# A minibinder against a bacterial SAM-dependent methyltransferase

The binder covers a surface of a bacterial SAM-dependent methyltransferase made largely of β-strands, where aromatic and aliphatic side chains lie beside loops bearing serines and charged residues.

Target sequence: KLKLKFPDAKTVHTDIMKYDPKEKFDYIFISSGSVSLFTDIDICKQILIRIKNWLLKTGKFVFAVDTIKNRCIDDNDYNIAVSVKTKENFEILLKSKNYYEEQTQTQFSPSIYEMYNNTELLQSEFMDFQTHLYKYGEMEQYLKEVGFTQVKTFSSFEKEIAVNDKCDMFLFECGFL

Starting binder, 64 residues: MDKEDLEMLKKILEILENGEDESIDIQELFQILRKYGILEDEEIVFASRKDLIKFLKKVIEKYS

Backbone model:
């Protein structure tokens, strides 16, 4: 779930589907690819509609999504994706088993978190992580469907114009006339 | 804060104060804020022009 943050030093921890501010904004920005976590496209569109309605007529919405280039090779078994040590010298392992569903463009990454003190397992947790990977033009269509009339699509933070989905990300700057 | 990044924040503040809507690079602003831990990943930010101006003045003062 996304954290809501305001520049006057308040962070609002609430479900974006329940957030109901009384004002509109000049800028709305999502600093990560968190939109890709909404793998139900109808829910994603509902979120986009809410954001559109929170913008002033001159406002801009800026966000990024993951592309189909981020597709992982399907795994047969769980593999260690991350191995780090804490300040207390505990070992943290993140194991994942990636697989991709082409019909829904969904990258599944069921994951097992394990924390060890030497050889002793202290914690274990399963996470069913998934992201929607975007094709070129796909999110632009959704943005226009929900009511954004001006959409710029870039292939990087250096703002090169996106011309295909051979990039790691799409960056959007959206607004109205 | 790197000199170039601080100079970019000052440019953005000037643009905001002069009321030039078209010239603000929101994405570059937020990349700088993320680089220095001022804006965390997984956050959605809502901003008015006035609040952003006030915020940037505080950041520039702190890192000057």
């Amino acid at each position: 779930k996304l954290k809501l943050k305001f520049p006057d030093a308040k962070t609002v921890h609430t479900d974006i589907m329940k957030y109901d501010p009384k004002e509109k904004f000049d800028y709305i920005f999502i600093s990560s690819g968190s939109v890709s976590l909404f793998t139900d496209i109808d829910i994603c569109k509902q979120i986009l509609i809410r954001i559109k309605n929170w913008l002033l007529k001159t406002g801009k919405f800026v966000f990024a999504v993951d592309t189909i280039k981020n597709r992982c090779i399907d795994d047969n078994d769980y593999n260690i994706a991350v191995s780090v040590k804490t300040k207390e010298n505990f070992e943290i392992l993140l194991k994942s088993k990636n697989y991709y569903e082409e019909q829904t463009q969904t990258q599944f990454s069921p994951s097992i978190y394990e924390m060890y003190n030497n050889t002793e397992l202290l914690q274990s947790e399963f996470m069913d992580f998934q992201t929607h990977l975007y094709k070129y033009g796909e999110m632009e269509q959704y943005l226009k469907e929900v009511g954004f009339t001006q959409v710029k699509t870039f292939s990087s933070f250096e703002k090169e114009i996106a011309v295909n989905d051979k990039c790691d990300m799409f960056l959007f700057e959206c607004g109205f006339l | 804060m790197d000199k170039e990044d601080l100079e970019m924040l000052k440019k953005i503040l000037e643009i905001l104060e002069n009321g030039e809507d078209e010239s603000i690079d929101i994405q570059e602003l937020f990349q700088i804020l993320r680089k220095y831990g001022i804006l965390e990943d997984e956050e959605i930010v809502f901003a008015s022009r006035k609040d952003l101006i006030k915020f940037l003045k505080k950041v520039i003062e702190k890192y000057s």

All structures and effects on binding are computed, not measured. Each step mutates the parent, meaning the best design so far.

## The binder strand and helix 2

Step 1 is Glu22Ile/Ala47Gly. Loop residue Glu22 has no stable contact, while strand residue Ala47 touches target Pro7 and pairs with the backbone of target Asp26 and Tyr27. The calculation disfavors the pair and yields no reliable complex. Glycine may make the strand too flexible to pair well.

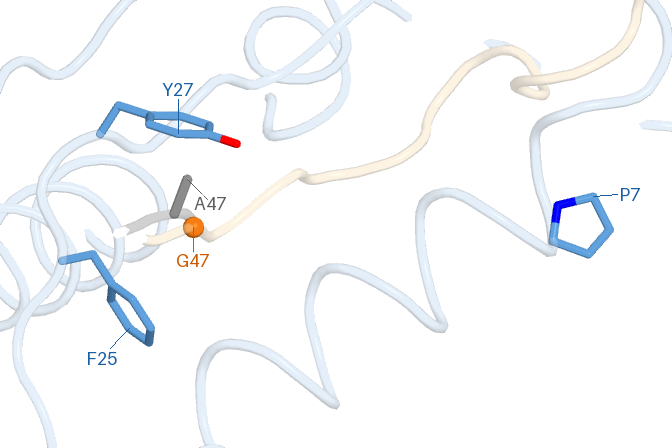
Ala47Gly, with the old side chain gray, the new residue orange, and target Pro7, Phe25 and Tyr27 blue. Each close-up shows one of several predicted models, with close polar atoms joined by dashes; some don't hold up in repeat predictions, and the text doesn't count them.

Step 2, Asp25Tyr/Ala47Gly, combines the same strand mutation with replacement of a loop aspartate that forms a salt bridge to target Lys159. It is predicted to be damaging, and the binder's placement is again uncertain. The shared glycine is a likely cause, although it is never tested alone.

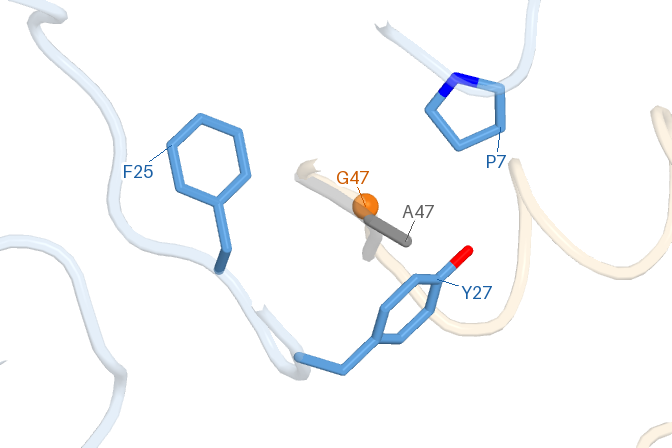
Ala47Gly beside target Pro7, Phe25 and Tyr27.

Step 3, Phe30Tyr/Ala47Ile, alters the same alanine and a helix 2 ring resting on target Phe29. The pair is expected to help and is kept. Tyr30 adds target Val62, Phe157 and Leu171 and hydrogen-bonds to the backbone of target Ile30. Ile47 preserves the strand pairing and adds packing against target Tyr27. Either closer fit could explain the gain.

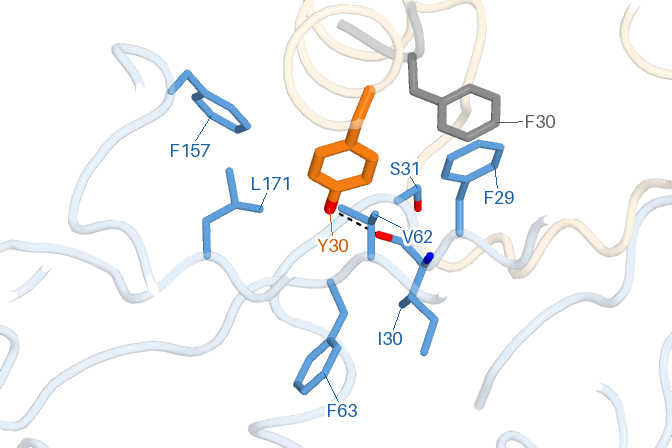
Phe30Tyr among target Phe29, Ile30, Val62, Phe157 and Leu171.

Step 4 is Ile26Pro/Leu29Phe/Ile47Val. In helix 2, Ile26 contacts target Tyr27, Phe29, Val62 and Glu173, and Leu29 grazes target Phe29; Ile47 covers target Pro7 and Tyr27. The set is expected to hurt and is dropped. No dependable complex emerges to explain why, though proline may distort the helix or lose isoleucine's packing.

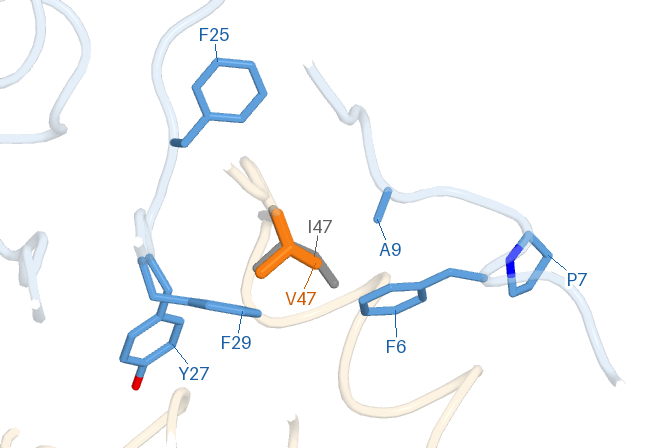
Ile47Val near target Pro7, Phe25 and Tyr27.

Step 5, Ile26Val/Gln27Val, shortens that helix 2 isoleucine and replaces a glutamine lying against target Phe154, Lys159 and Leu171. The calculation strongly favors this design, which becomes the parent. Val26 exchanges target Phe29 for Lys60, and Val27 exchanges target Leu171 for Glu173. Compact nonpolar side chains may seat the helix better, although binder Ile44 loses backbone bonds to target Lys3 and Lys5.

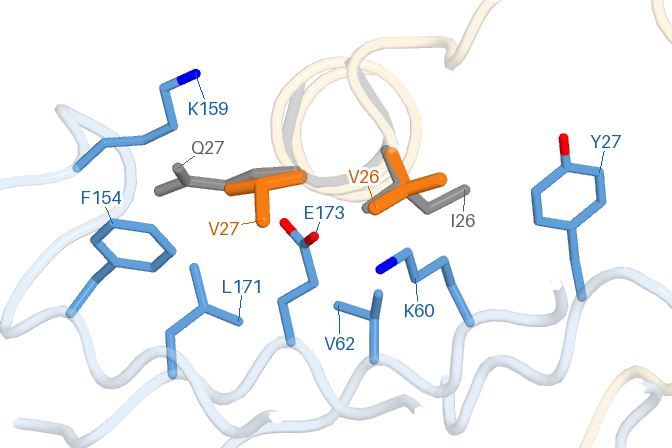
Ile26Val/Gln27Val facing target Tyr27, Val62, Phe154 and Glu173.

Step 6 is Gln31Glu/Phe46Ala. Gln31 in helix 2 touches target Phe157, and Phe46 on the strand sits among target Tyr19, Phe25, Ile28 and Trp54. The pair is predicted to be advantageous and is carried forward. Glu31 keeps its contact, while Ala46 gives up target Tyr19 and Trp54 but gains packing and a backbone bond with target Leu2. A large ring appears dispensable here, though neither mutation can be credited alone.

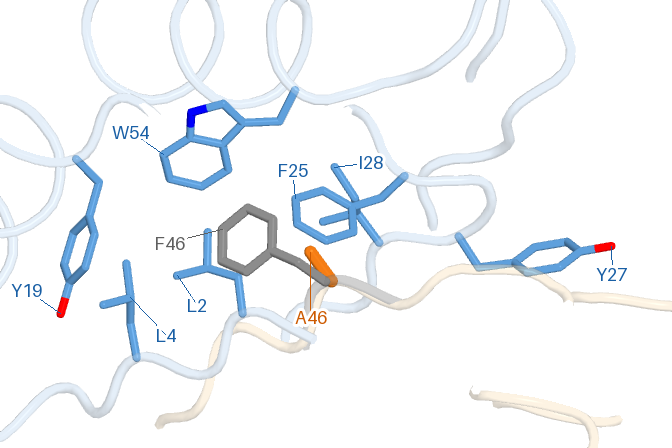
Phe46Ala with target Leu2, Tyr19, Phe25, Ile28 and Trp54.

## Helix 2 and the loop that follows it

Step 7, Glu40Arg/Glu42Leu, replaces two loop acids. Glu40 forms a salt bridge with target Lys5, Glu42 contacts target Phe6, and both backbones bond to target Ser31. The change is predicted to be tolerated, and the parent stays. The salt bridge and a backbone bond to target Phe6 disappear, but both serine bonds persist, suggesting that neither charge is essential.

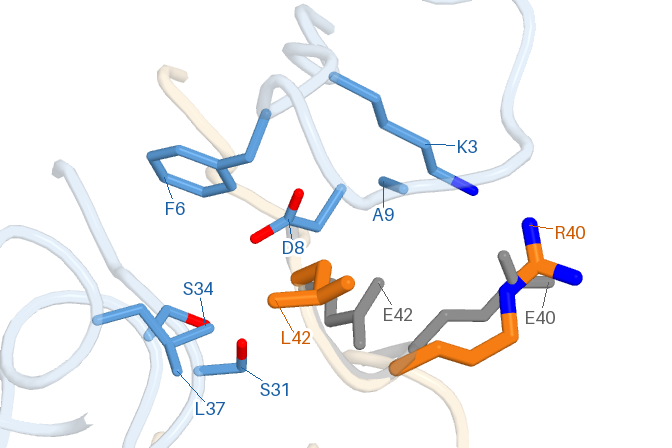
Glu40Arg/Glu42Leu near target Phe6, Ser31 and Ser34.

Step 8 is Leu33Phe/Arg34Gln/Lys54Glu. Arg34 in helix 2 leans on target Phe157, whereas neighboring Leu33 and helix 3 residue Lys54 lack stable contacts. The calculation favors the set, and all three are retained. Phe33 reaches target Phe29, both Gln34 and Tyr30 hydrogen-bond to target Ser32, and Glu54 finds no lasting partner. The added packing and polar bonds plausibly account for the gain.

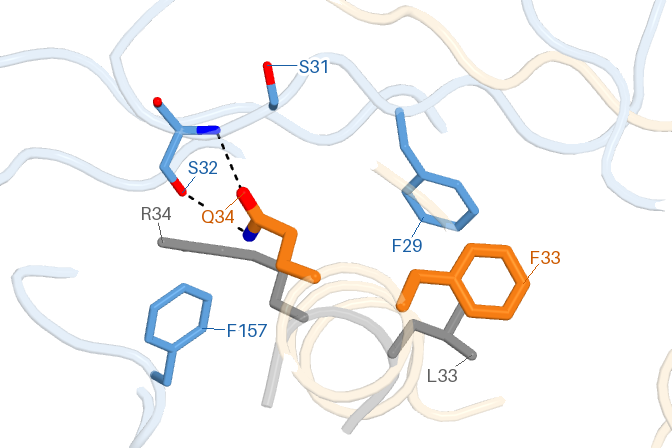
Leu33Phe/Arg34Gln beside target Phe29, Ser32 and Phe157.

Step 9, Val27Gln/Tyr30Phe/Glu31Gln, restores three starting residues. All three parent side chains touch target Phe157, and Tyr30 also bonds to target Ile30, Ser32 and Ala64. The reversion is predicted to be severely damaging and is rejected. Phe30 touches only target Phe29, and Gln27 loses target Phe154 and Lys159. The tyrosine hydroxyl probably anchors the helix, although the lost valine may matter too.

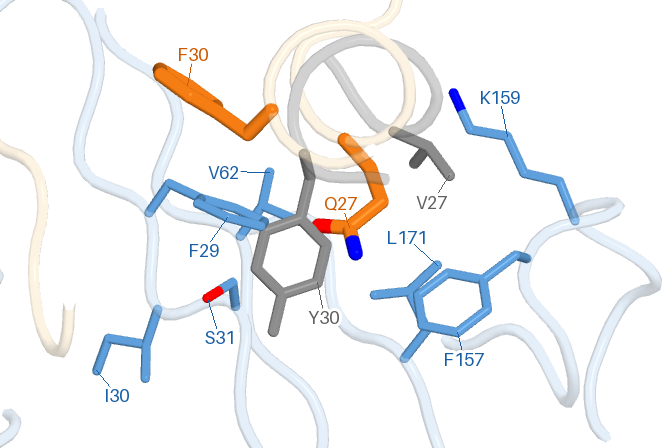
Val27Gln/Tyr30Phe with target Phe29, Ile30, Phe157 and Leu171.

## The loop, strand and flanking helices

Step 10 is Ile38Gln/Asp41Ala/Phe55Trp. In the loop, the Ile38 backbone bonds to target Lys5 and Asp41 brushes target Ser31 and Ser34; Phe55 in helix 3 meets target Pro7. The calculation is indifferent, so the parent stands. Gln38 loses the bond and Trp55 has no stable contact, suggesting that these interactions are peripheral.

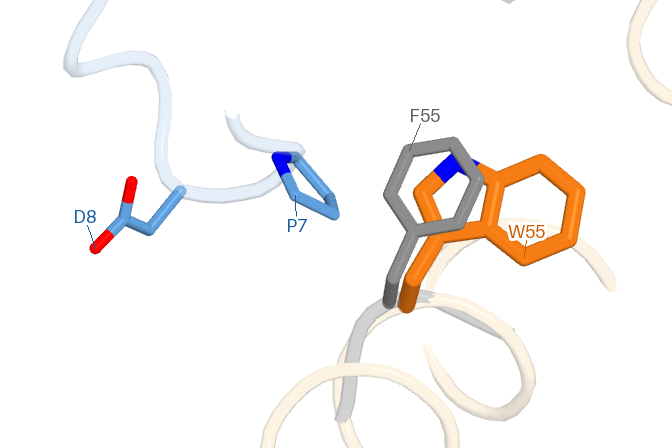
Phe55Trp near target Pro7 and Asp8.

Step 11, Phe33Leu/Ile38Asp, replaces the ring on target Phe29 and the loop residue bonded to target Lys5. It is predicted to be tolerated but is not adopted. Asp38 only grazes the lysine, while Leu33 maintains the packing, so position 33 apparently need not be aromatic.

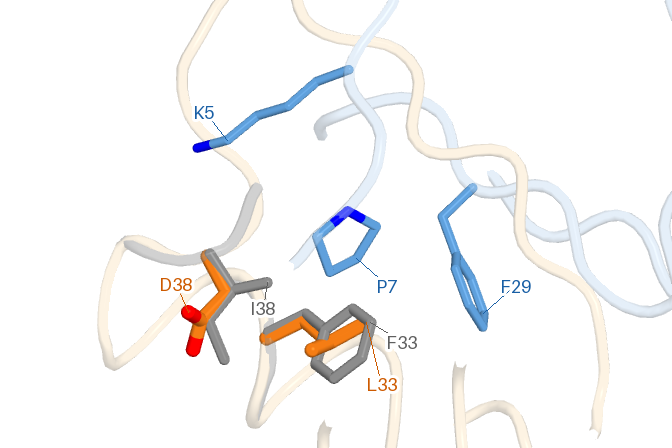
Phe33Leu/Ile38Asp with target Lys5, Pro7 and Phe29.

Step 12 is Glu31Tyr/Ala46Leu. Glu31 touches target Phe157 near the like charge of target Glu158, and Ala46 touches target Phe25. Predicted binding scarcely changes, leaving the parent in place. Tyr31 keeps the ring contact, and Leu46 adds target Tyr19, Ile28 and Trp54. These added contacts do not explain the neutral result.

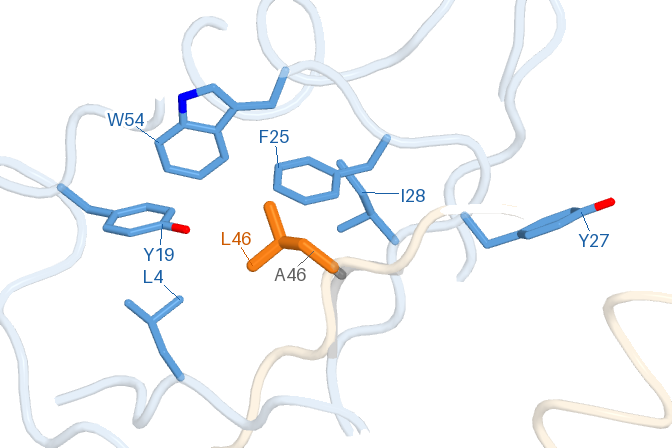
Ala46Leu among target Tyr19, Phe25, Ile28 and Trp54.

Step 13, Ile38Val/Arg49Val, changes loop and helix 3 residues whose backbones bond to target Lys5 and Asp26, respectively. It is expected neither to help nor to hurt and is set aside. Both bonds survive, presumably because they need no particular side chain, and Val49 also touches target Tyr27.

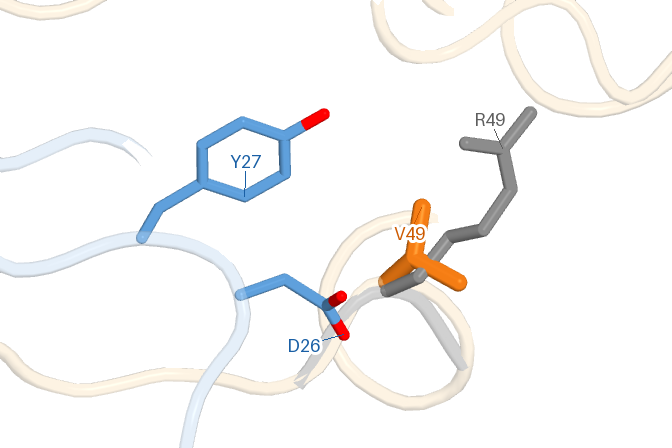
Arg49Val beside target Asp26 and Tyr27.

Step 14 is Gln34Lys/Gly37Ala/Glu42Asp. Gln34 bonds to target Ser32, Gly37 to target Lys5, and Glu42 to target Lys1, Lys3, Ser31 and Ser34. The set is disfavored by the calculation and discarded. Lys34 packs without hydrogen bonding, Ala37 loses its bond, and Asp42 holds only target Lys3 and Ser34. Binder Tyr30 also loses bonds, so a thinner polar network is the likely cause.

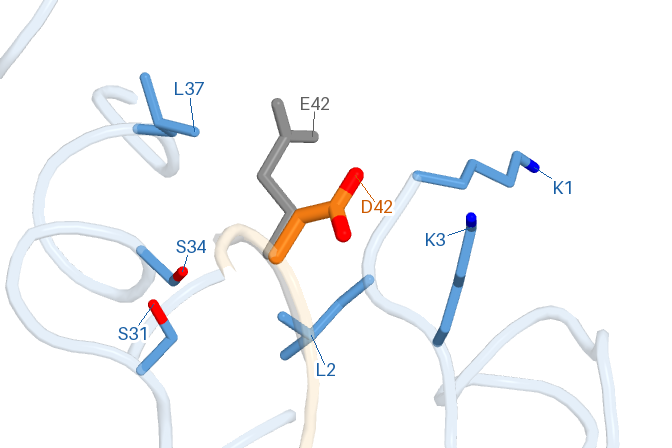
Glu42Asp with target Lys1, Lys3, Ser31 and Ser34.

Step 15 is Glu28Leu/Leu29Asn/Leu39Met. In helix 2, Glu28 skims target Phe157 and Leu29 rests on target Phe29; loop residue Leu39 contacts target Phe29 and Ser31. The set is expected to hurt greatly and is not kept. Leu28 and Asn29 make no stable contact, Met39 adds target Ile30, and Tyr30 loses a bond to target Ser32. Asparagine, polar and poor at forming helices, may undermine the packing, but its effect is not isolated.

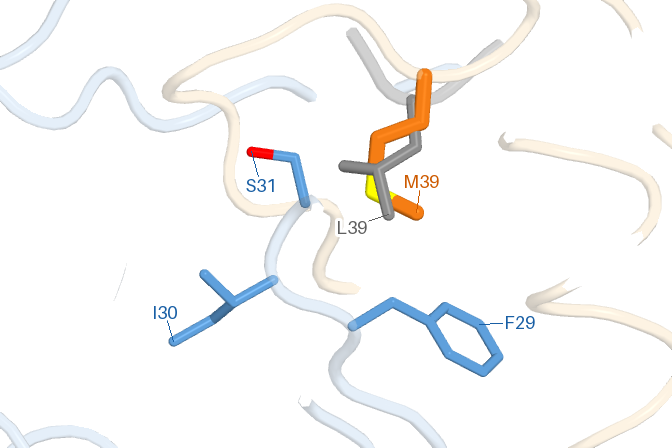
Leu39Met against target Phe29, Ile30 and Ser31.

## The whole interface

The best design comes from step 8 and also carries the mutations of steps 3, 5 and 6. The calculation strongly favors it over the start and models its interface with confidence.

Final binder: MDKEDLEMLKKILEILENGEDESIDVVELYEIFQKYGILEDEEIVAISRKDLIEFLKKVIEKYS

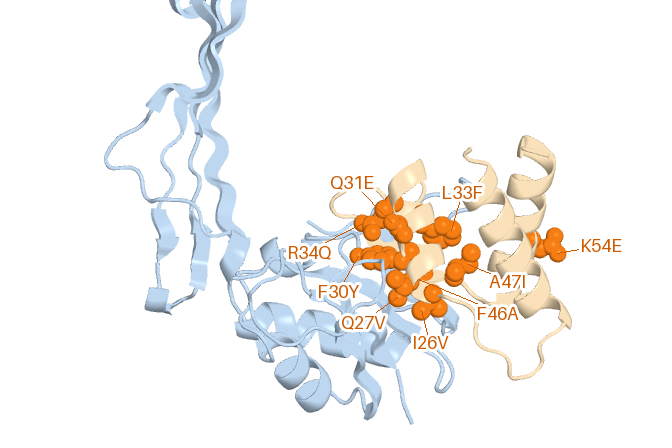
The final complex, with the target pale blue, the binder pale orange and side chains that differ from the start as orange spheres.

The predictions favor a helix 2 with compact nonpolar residues at 26 and 27, leucine at 29, leucine or phenylalanine at 33, and glutamine at 34 to bond with target Ser32. At its center, tyrosine at 30 both packs among target Phe29, Val62, Phe157 and Leu171 and bonds to the target backbone. Along the binder strand, they favor backbone pairing and isoleucine at 47, while position 46 accepts alanine or leucine. Binder positions 38, 49 and 55 appear permissive.

Because every mutation is tested in combination, the cautions are inferences: avoid glycine at 47, proline at 26, asparagine at 29, loss of the hydroxyl at 30, and changes that jointly strip hydrogen bonds from 34, 37 and 42.